Target, the bromodomain of human Peregrin: MQLTPFLILLRKTLEQLQEKDTGNIFSEPVPLSEVPDYLDHIKKPMDFFTMKQNLEAYRYLNFDDFEEDFNLIVSNCLKYNAKDTIFYRAAVRLREQGGAVLRQA

Starting antibody Fv, numbered sequentially along each chain: VH: QVQLQQSGPRLVRPSQTLSLTCAISGDSIFTSGKYWSWIRQSPSRGLEWLGRTSYAGRWHNDYAVSVKSRITVNPDTSRNQFTLQLNSVTPEDTALYYCARLKLSREPEENYLMYWGQGTLVTVSS VL: QSALTQPASVSGSPGQSITISCTGTSSDVEDLLSISWYQQHPDKAPKVLLYEVSKRASGVSSRFSGSKSGNTASLTISGLQAEDQADYHCSSLGFDIRWVFGGGTKLTVL

The predicted pose of the binder on its target:
Amino acid sequence: MQLTPFLILLRKTLEQLQEKDTGNIFSEPVPLSEVPDYLDHIKKPMDFFTMKQNLEAYRYLNFDDFEEDFNLIVSNCLKYNAKDTIFYRAAVRLREQGGAVLRQA
Amino acid sequence: QVQLQQSGPRLVRPSQTLSLTCAISGDSIFTSGKYWSWIRQSPSRGLEWLGRTSYAGRWHNDYAVSVKSRITVNPDTSRNQFTLQLNSVTPEDTALYYCARLKLSREPEENYLMYWGQGTLVTVSS
Amino acid sequence: QSALTQPASVSGSPGQSITISCTGTSSDVEDLLSISWYQQHPDKAPKVLLYEVSKRASGVSSRFSGSKSGNTASLTISGLQAEDQADYHCSSLGFDIRWVFGGGTKLTVL
Repeated sequence: MQLTPFLILLRKTLEQLQEKDTGNIFSEPVPLSEVPDYLDHIKKPMDFFTMKQNLEAYRYLNFDDFEEDFNLIVSNCLKYNAKDTIFYRAAVRLREQGGAVLRQA
Repeated sequence: QVQLQQSGPRLVRPSQTLSLTCAISGDSIFTSGKYWSWIRQSPSRGLEWLGRTSYAGRWHNDYAVSVKSRITVNPDTSRNQFTLQLNSVTPEDTALYYCARLKLSREPEENYLMYWGQGTLVTVSS
Repeated sequence: QSALTQPASVSGSPGQSITISCTGTSSDVEDLLSISWYQQHPDKAPKVLLYEVSKRASGVSSRFSGSKSGNTASLTISGLQAEDQADYHCSSLGFDIRWVFGGGTKLTVL
């Protein structure tokens, strides 16, 4: 199976998704030292840096697995943070703008 | 105690580059979750956010639309400082310039500018 | 032109309470959840008083309180003192981590 065209597509798509996070709120893992109860609520943390590592480690063998991790970035944030926070609002916007990116890929 | 100390020239000629430095003590510029910003203040515009640099896996910059074509904010990790460069200045760029730090935190949730430099009044005049 | 509108000046006497308004003019008016307030004395950098509408920063007197109703956030200073004479700025932080400031309000204590 030739993975090179697929990996190129995923890299481009990931860059386009990350461009929608203009505040870089989702660029790195949620810092557990600052949020010690995070894993009590969130089973699978996800962020754009972790997605890049997964992509380069060949852990995305289809687009659905890639999209699932992007959706985790959003859903984890909506679950953990109250609706009246900047983090929640950023996740809502990322869901909308990222959904458009994913439909075009 | 986190302190931001500003330095740079106070008089700049029109069309030249305004350059200011913000030195950090009590904190490291090379940390995630912190946004190192420049803000200016003038009688006509009040407080105006200009831009920032931040580290999140790599260095990211974001600039206000009004100055985006002329501004650069650079980190200097070896000196624990960051700089402002504003090209092609005019008298409208005369202002009191501040550096400031935002620490975006979830526990407690904090999203305000606690640490400010002392301010540098820069006059753009021939 | 600022997307956050403040009165240019307010005044009060020692011991009185005064309120400074900050009104959003953008389509994100319901998002005034990230409003913060800064006090600025002459020749000094701004100092944070309140964040997230009503939360006091560490070391800030309980005389300073904040509220929101509709598209307007308010800073209330009770028991007005001479040292409260300063400029007061509201600001909001967008989800893109960009700051917007109001035009500022000069408080005079008479």

All structures and shifts in binding here come from a computational model, not from measurement.

## Round 1: CDR-H2

What happens if we change heavy-chain alanine 56 to serine?

Prediction: The calculation has no real preference. Alanine rests against target Glu28, while the more polar serine only grazes target Asn24, Ser27 and Glu28. The starting design remains the template, which is replaced only when a round improves on it.

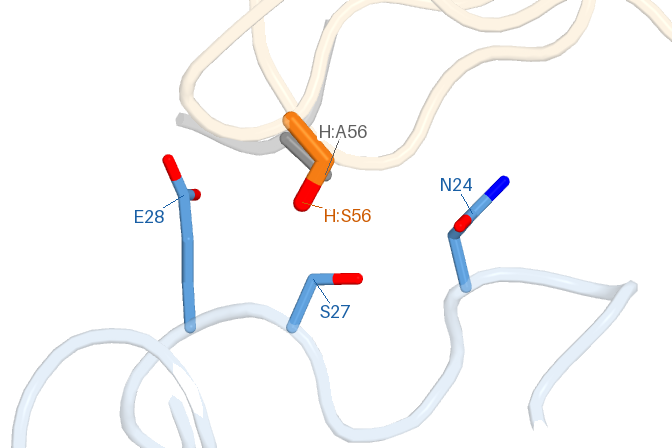
Heavy-chain alanine 56 to serine, with the old side chain gray, the new one orange, and target Asn24, Ser27 and Glu28 blue. Only one of the repeated predictions is pictured each time, with dashes for its possible hydrogen bonds; the description keeps to bonds found in a majority of the models.

## Round 2: CDR-L3

How does light-chain isoleucine 97 to phenylalanine fare?

Prediction: It is disfavored by the calculation. The ring keeps isoleucine's contacts with target Gly23 and Ile25 and adds Ala90. However, heavy-chain Leu104 leaves target Phe87 and light-chain Asp31 loses its salt bridge to target Arg89, suggesting that the bulk unsettles its surroundings.

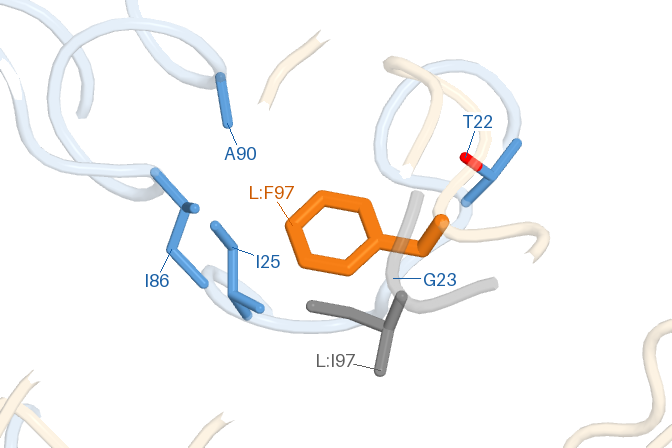
Light-chain isoleucine 97 to phenylalanine, with target Gly23, Ile25 and Ala90.

## Round 3: CDR-L3

What about light-chain aspartate 96 to methionine?

Prediction: This is expected to diminish binding. Aspartate skims target Thr22 and Gly23, whereas methionine lies against both, along with Asp21, Ala90 and Arg93. The cost may lie nearby, where light-chain Phe95 loses target Ala90 and light-chain Asp31 again loses target Arg89.

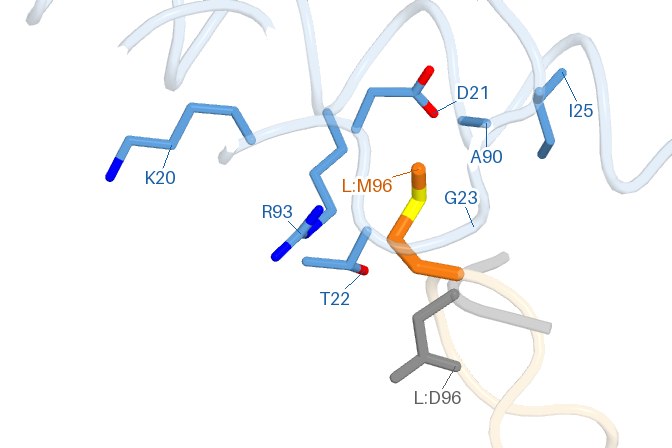
Light-chain aspartate 96 to methionine, with target Asp21, Thr22, Gly23, Ala90 and Arg93.

## Round 4: CDR-H2 and CDR-H3

What if we pair heavy-chain arginine 52 to histidine with heavy-chain lysine 103 to arginine?

Prediction: The pair is inferior by the score. The shorter histidine loses arginine's hydrogen bond to the backbone of target Thr22, and position 103 gives up a faint contact with target Glu34. Either change could be responsible.

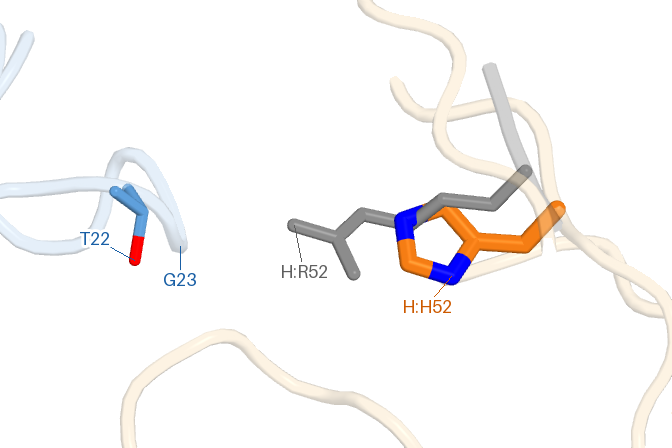
Heavy-chain arginine 52 to histidine, with target Thr22 and Gly23.

## Round 5: CDR-H1

What follows from heavy-chain serine 32 to lysine plus heavy-chain tyrosine 35 to aspartate?

Prediction: The calculation strongly disfavors them. Serine's hydrogen bond to target Glu28 disappears, as does tyrosine's to the backbone of target Gly23. The antibody shifts, with lysine reaching target Ser33 and Glu34 and aspartate finding no lasting partner. Hydrogen bonds from CDR-H2 also break, which may explain the size of the loss.

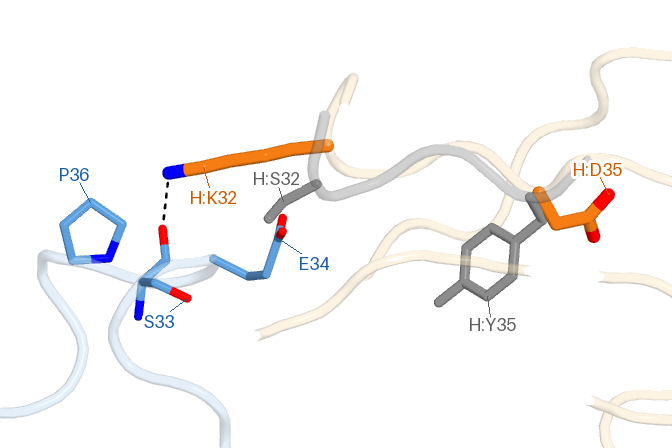
Heavy-chain serine 32 to lysine and tyrosine 35 to aspartate, with the old binder laid onto the new pose near target Ser33, Glu34 and Pro36.

## Round 6: CDR-H2 and CDR-H3

How do heavy-chain histidine 60 to tyrosine and heavy-chain leucine 104 to lysine fare together?

Prediction: They are far inferior by the score, and the pose moves. Tyrosine touches target Asn24 and Ser27 but lacks histidine's hydrogen bond to Asn24. Lysine keeps leucine's contact with target Phe87 and bonds to the backbone of target Ile25. A charge among such nonpolar residues is plausibly costly, though this round cannot separate the changes.

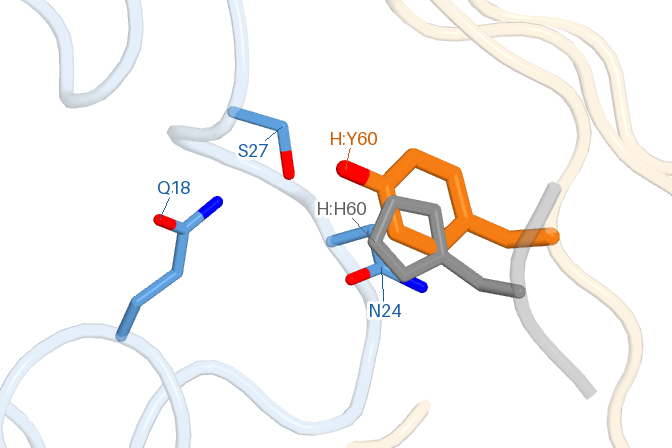
Heavy-chain histidine 60 to tyrosine, with target Gln18, Asn24 and Ser27.

## Round 7: CDR-H2 and CDR-H3

What do you expect from heavy-chain glycine 57 to arginine with heavy-chain lysine 103 to asparagine?

Prediction: Computed binding is about the same. Glycine's backbone hydrogen bond to target Glu28 gives way to a salt bridge, and arginine also leans on target Phe49. Asparagine loses lysine's slight contact with target Glu34. Gains and losses may cancel.

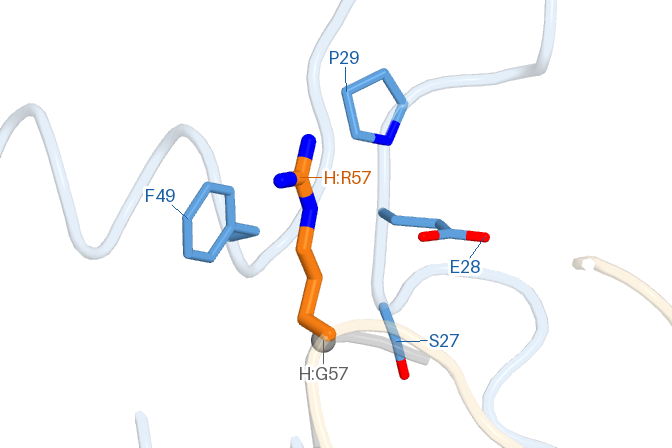
Heavy-chain glycine 57 to arginine, with target Glu28 and Phe49.

## Round 8: CDR-H3

What does heavy-chain glutamate 107 to serine do?

Prediction: It roughly ties with the template. Serine removes a negative charge from beside target Asp37 but only brushes target Glu34 and Val35. Lost packing elsewhere, including light-chain Ile97 against target Ile25, may offset the relief.

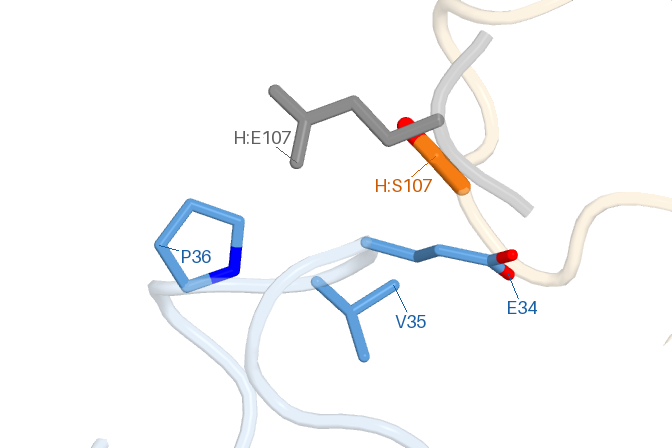
Heavy-chain glutamate 107 to serine, with target Glu34, Val35 and Pro36.

## Round 9: CDR-H1 and CDR-L1

What if heavy-chain serine 32 to lysine accompanies light-chain glutamate 30 to asparagine?

Prediction: The combination is predicted to diminish binding. Lysine replaces serine's hydrogen bond to target Glu28 with a salt bridge, while asparagine drops glutamate's marginal contact with target Arg89. These contacts do not readily explain the decline.

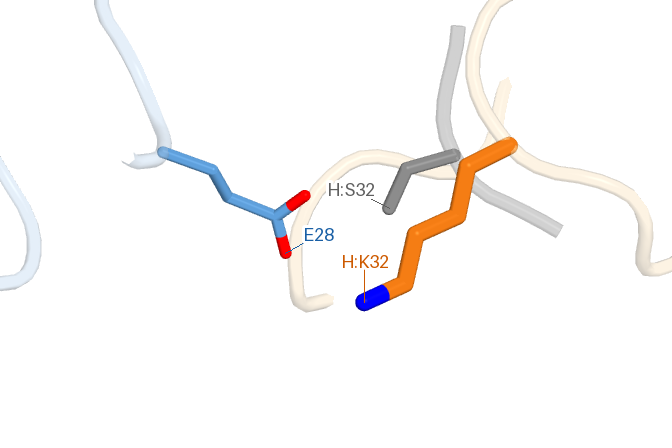
Heavy-chain serine 32 to lysine, with target Glu28.

## Round 10: CDR-H2 and CDR-H3

How about heavy-chain glycine 57 to threonine with heavy-chain glutamate 107 to lysine?

Prediction: The pair is favored by the calculation, and both changes enter the template. Threonine keeps the backbone hydrogen bond to target Glu28 and adds packing against that residue and target Phe49. Lysine lies along target Val35 and turns the repulsion with target Asp37 into a salt bridge. Both look useful, but neither is tested alone.

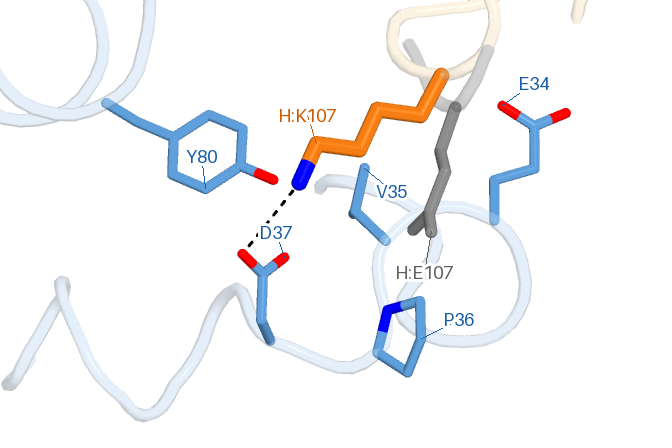
Heavy-chain glutamate 107 to lysine, with target Glu34, Val35 and Asp37.

## Round 11: CDR-L3

What comes of light-chain leucine 93 to tyrosine plus light-chain isoleucine 97 to leucine?

Prediction: The result is inferior by the score. Tyrosine meets target Ile86 more fully, but position 97 loses target Ile25 and keeps only Gly23. Heavy-chain Arg52 and His60 also lose their hydrogen bonds to the target, so the local gain may come at the expense of the wider fit.

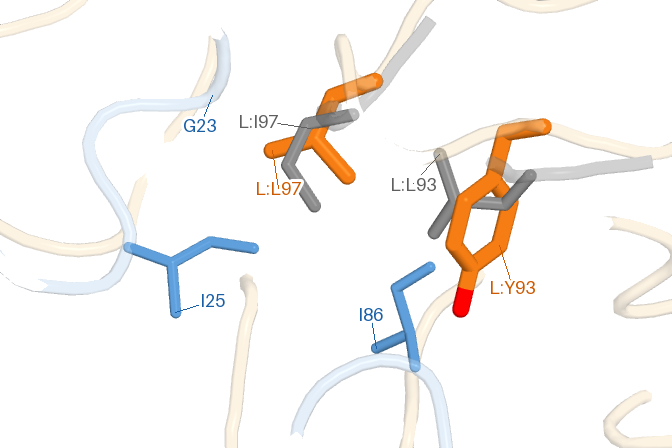
Light-chain leucine 93 to tyrosine and isoleucine 97 to leucine, with target Gly23, Ile25 and Ile86.

## Round 12: CDR-L3

And light-chain leucine 93 to isoleucine?

Prediction: The calculation rates it about level with the template. The two side chains are equally sized and nonpolar, and each makes only glancing contact with target Ile86. Leucine stays.

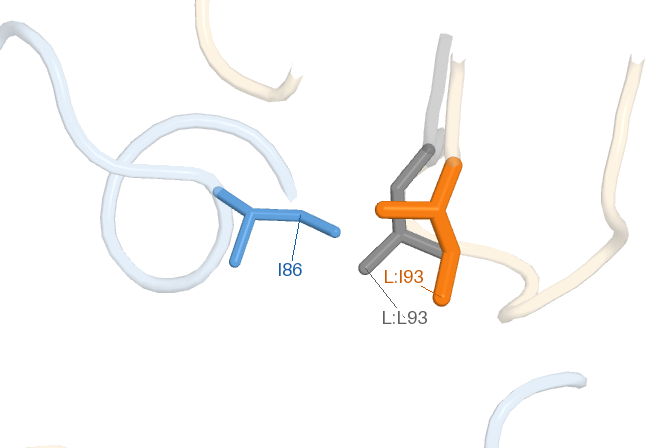
Light-chain leucine 93 to isoleucine, with target Ile86.

## Round 13: CDR-L3

Where does light-chain aspartate 96 to tyrosine lead?

Prediction: Modelled binding hardly moves. Aspartate is scarcely engaged, while tyrosine rests on target Thr22 and hydrogen-bonds to target Arg93. Heavy-chain Arg52 meanwhile loses its bond to that threonine's backbone, perhaps evening the balance.

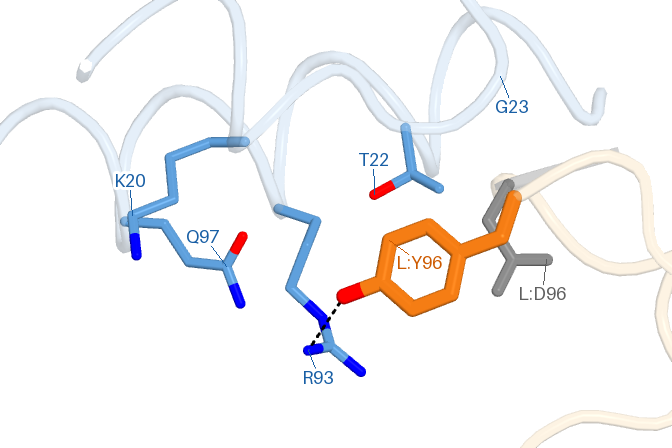
Light-chain aspartate 96 to tyrosine, with target Thr22, Gly23 and Arg93.

## Round 14: CDR-H2

What is the effect of heavy-chain alanine 56 to tyrosine?

Prediction: The calculation disfavors it. The ring extends beyond target Glu28 to Asn24 and Ser27, yet light-chain Leu33 and Phe95 both part from target Arg89. Since serine is tolerated here, the larger residue may be disturbing how the antibody sits.

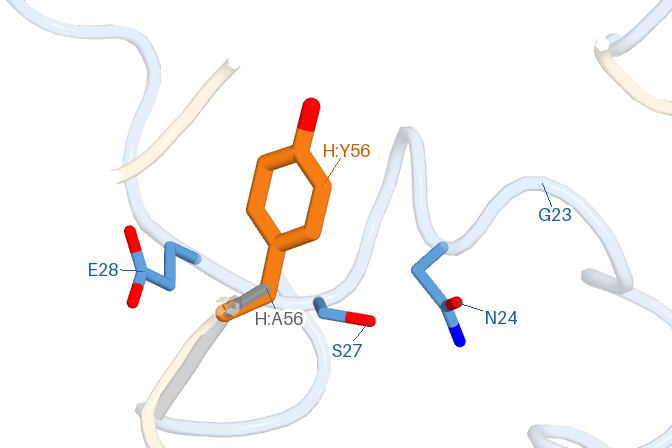
Heavy-chain alanine 56 to tyrosine, with target Asn24, Ser27 and Glu28.

## Round 15: CDR-H3

How does the interface respond to heavy-chain leucine 104 to tryptophan?

Prediction: The change is expected to diminish binding sharply. Leucine sits against target Phe87, and tryptophan reaches Ile25 and Ile86 as well. But heavy-chain Lys107 loses its salt bridge to target Asp37, and heavy-chain His60 its hydrogen bond to target Asn24. The ring is probably too large to fit without displacing other contacts.

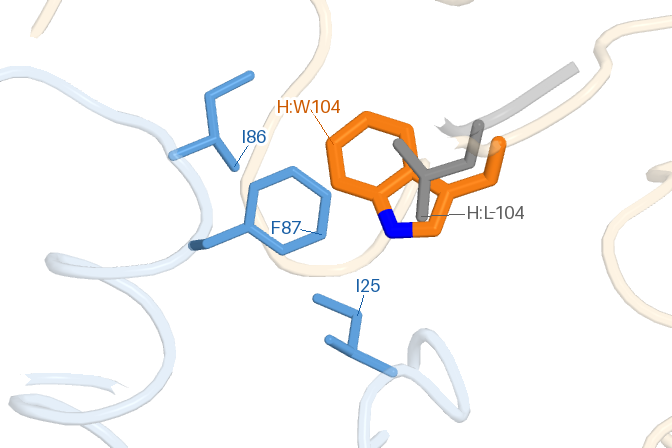
Heavy-chain leucine 104 to tryptophan, with target Ile25, Ile86 and Phe87.

## Round 16: CDR-H2

What does heavy-chain histidine 60 to tyrosine do alone?

Prediction: It is comparable by the score, so histidine stays. Tyrosine remains against target Asn24, adds Ser27, and hydrogen-bonds to Gln18 instead of Asn24. This points to heavy-chain Lys104 as the likelier problem in round 6, although the template differs.

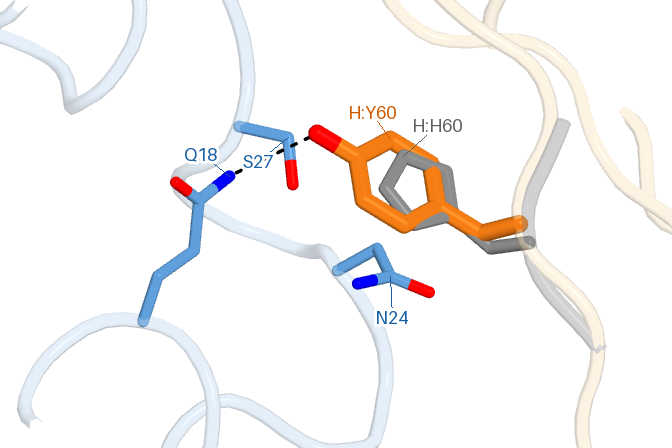
Heavy-chain histidine 60 to tyrosine, with target Gln18, Asn24 and Ser27.

## Round 17: CDR-H3 and CDR-L1

What if we combine heavy-chain glutamate 110 to lysine with light-chain isoleucine 35 to methionine?

Prediction: The design is slightly superior by the score and becomes the template. Neither position holds a lasting target contact before or after, though the backbone of heavy-chain Arg106 gains a hydrogen bond to target Glu34. An indirect effect through charge or loop shape is possible, with neither change isolated.

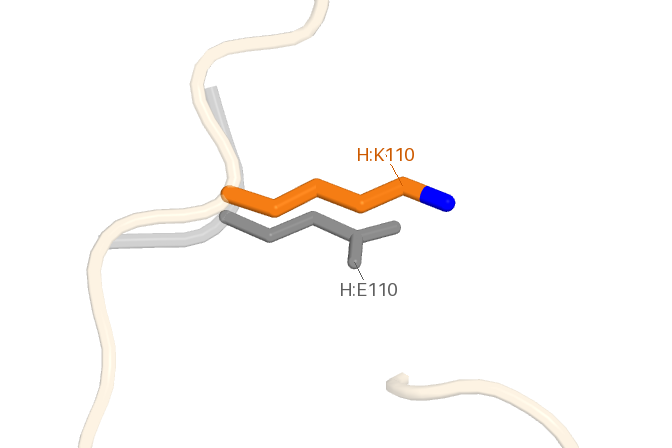
Heavy-chain glutamate 110 to lysine, with no target residue close enough to draw.

## Round 18: CDR-H3

What would you expect of heavy-chain methionine 114 to glutamate?

Prediction: It is predicted to boost binding and joins the template. Neither side chain steadily engages the target. Heavy-chain Lys107 gains packing against target Asp37, while heavy-chain Arg106 loses its new bond to target Glu34. These small rearrangements leave the gain unexplained.

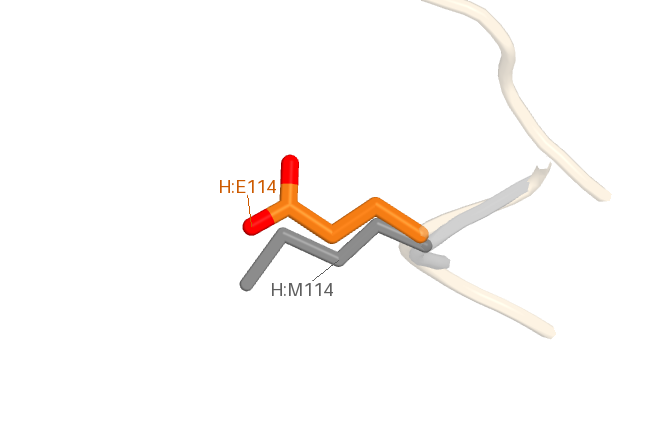
Heavy-chain methionine 114 to glutamate, with no target residue close enough to draw.

## Round 19: CDR-L1 and CDR-L3

How does light-chain glutamate 30 to serine fare alongside light-chain isoleucine 97 to phenylalanine?

Prediction: The pair is disfavored by the calculation. In this template glutamate lies against target Arg89 and forms a salt bridge with it, which serine cannot replace. Phenylalanine keeps target Gly23 and Ile25 and adds Ile86 and Phe87, but it is also disfavored alone in round 2, so both changes may contribute.

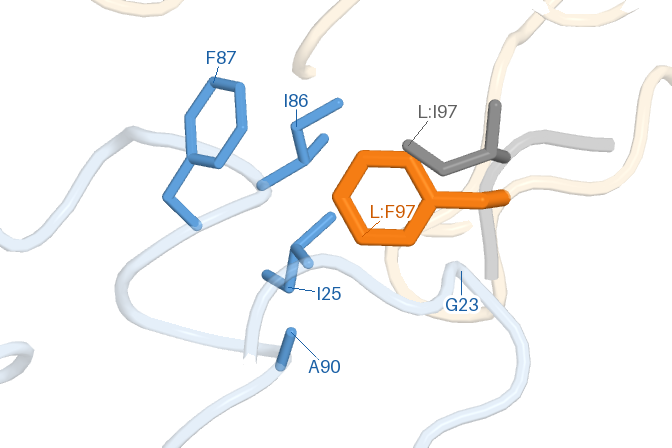
Light-chain isoleucine 97 to phenylalanine, with target Gly23, Ile25, Ile86 and Phe87.

## What the predictions favor

The best design is the template from round 18: VH: QVQLQQSGPRLVRPSQTLSLTCAISGDSIFTSGKYWSWIRQSPSRGLEWLGRTSYATRWHNDYAVSVKSRITVNPDTSRNQFTLQLNSVTPEDTALYYCARLKLSRKPEKNYLEYWGQGTLVTVSS VL: QSALTQPASVSGSPGQSITISCTGTSSDVEDLLSMSWYQQHPDKAPKVLLYEVSKRASGVSSRFSGSKSGNTASLTISGLQAEDQADYHCSSLGFDIRWVFGGGTKLTVL

It carries heavy-chain Thr57, Lys107, Lys110 and Glu114, plus light-chain Met35. It is far superior to the start by the score, and its interface is predicted with confidence.

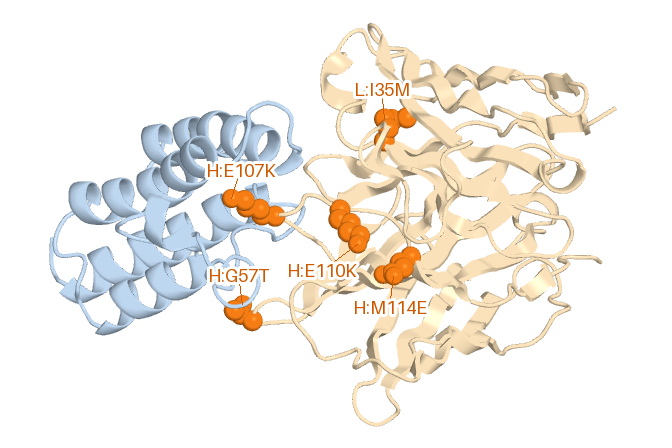
The final complex, with the target pale blue, the binder pale orange and side chains that differ from the start as orange spheres.

So what does Peregrin want from a binder? The predictions favor matched charges, with heavy-chain Lys107 facing target Asp37 and light-chain Glu30 and Asp31 facing target Arg89. Along the target loop from Thr22 to Glu28, they favor hydrogen bonds from heavy-chain Ser32, Tyr35, Arg52 and His60 (or tyrosine), with a small residue at heavy-chain 56. Heavy-chain Thr57 supplies both a backbone bond and packing.

The nonpolar patch appears to suit medium-sized aliphatic side chains: heavy-chain Leu104 on target Phe87, light-chain Ile97 on target Ile25, and light-chain Leu93 on target Ile86. Beside them, light-chain Phe95 covers target Arg89, Ala90 and Arg93. Positions without direct contact, such as heavy-chain 114, can matter too.

The predictions argue against large rings at heavy-chain 56 and 104 or light-chain 97, methionine at light-chain 96, replacing heavy-chain Ser32 and Tyr35 together with charged residues, and probably a charge at heavy-chain 104. Extra contact at one residue tends not to be favored when established contacts elsewhere give way.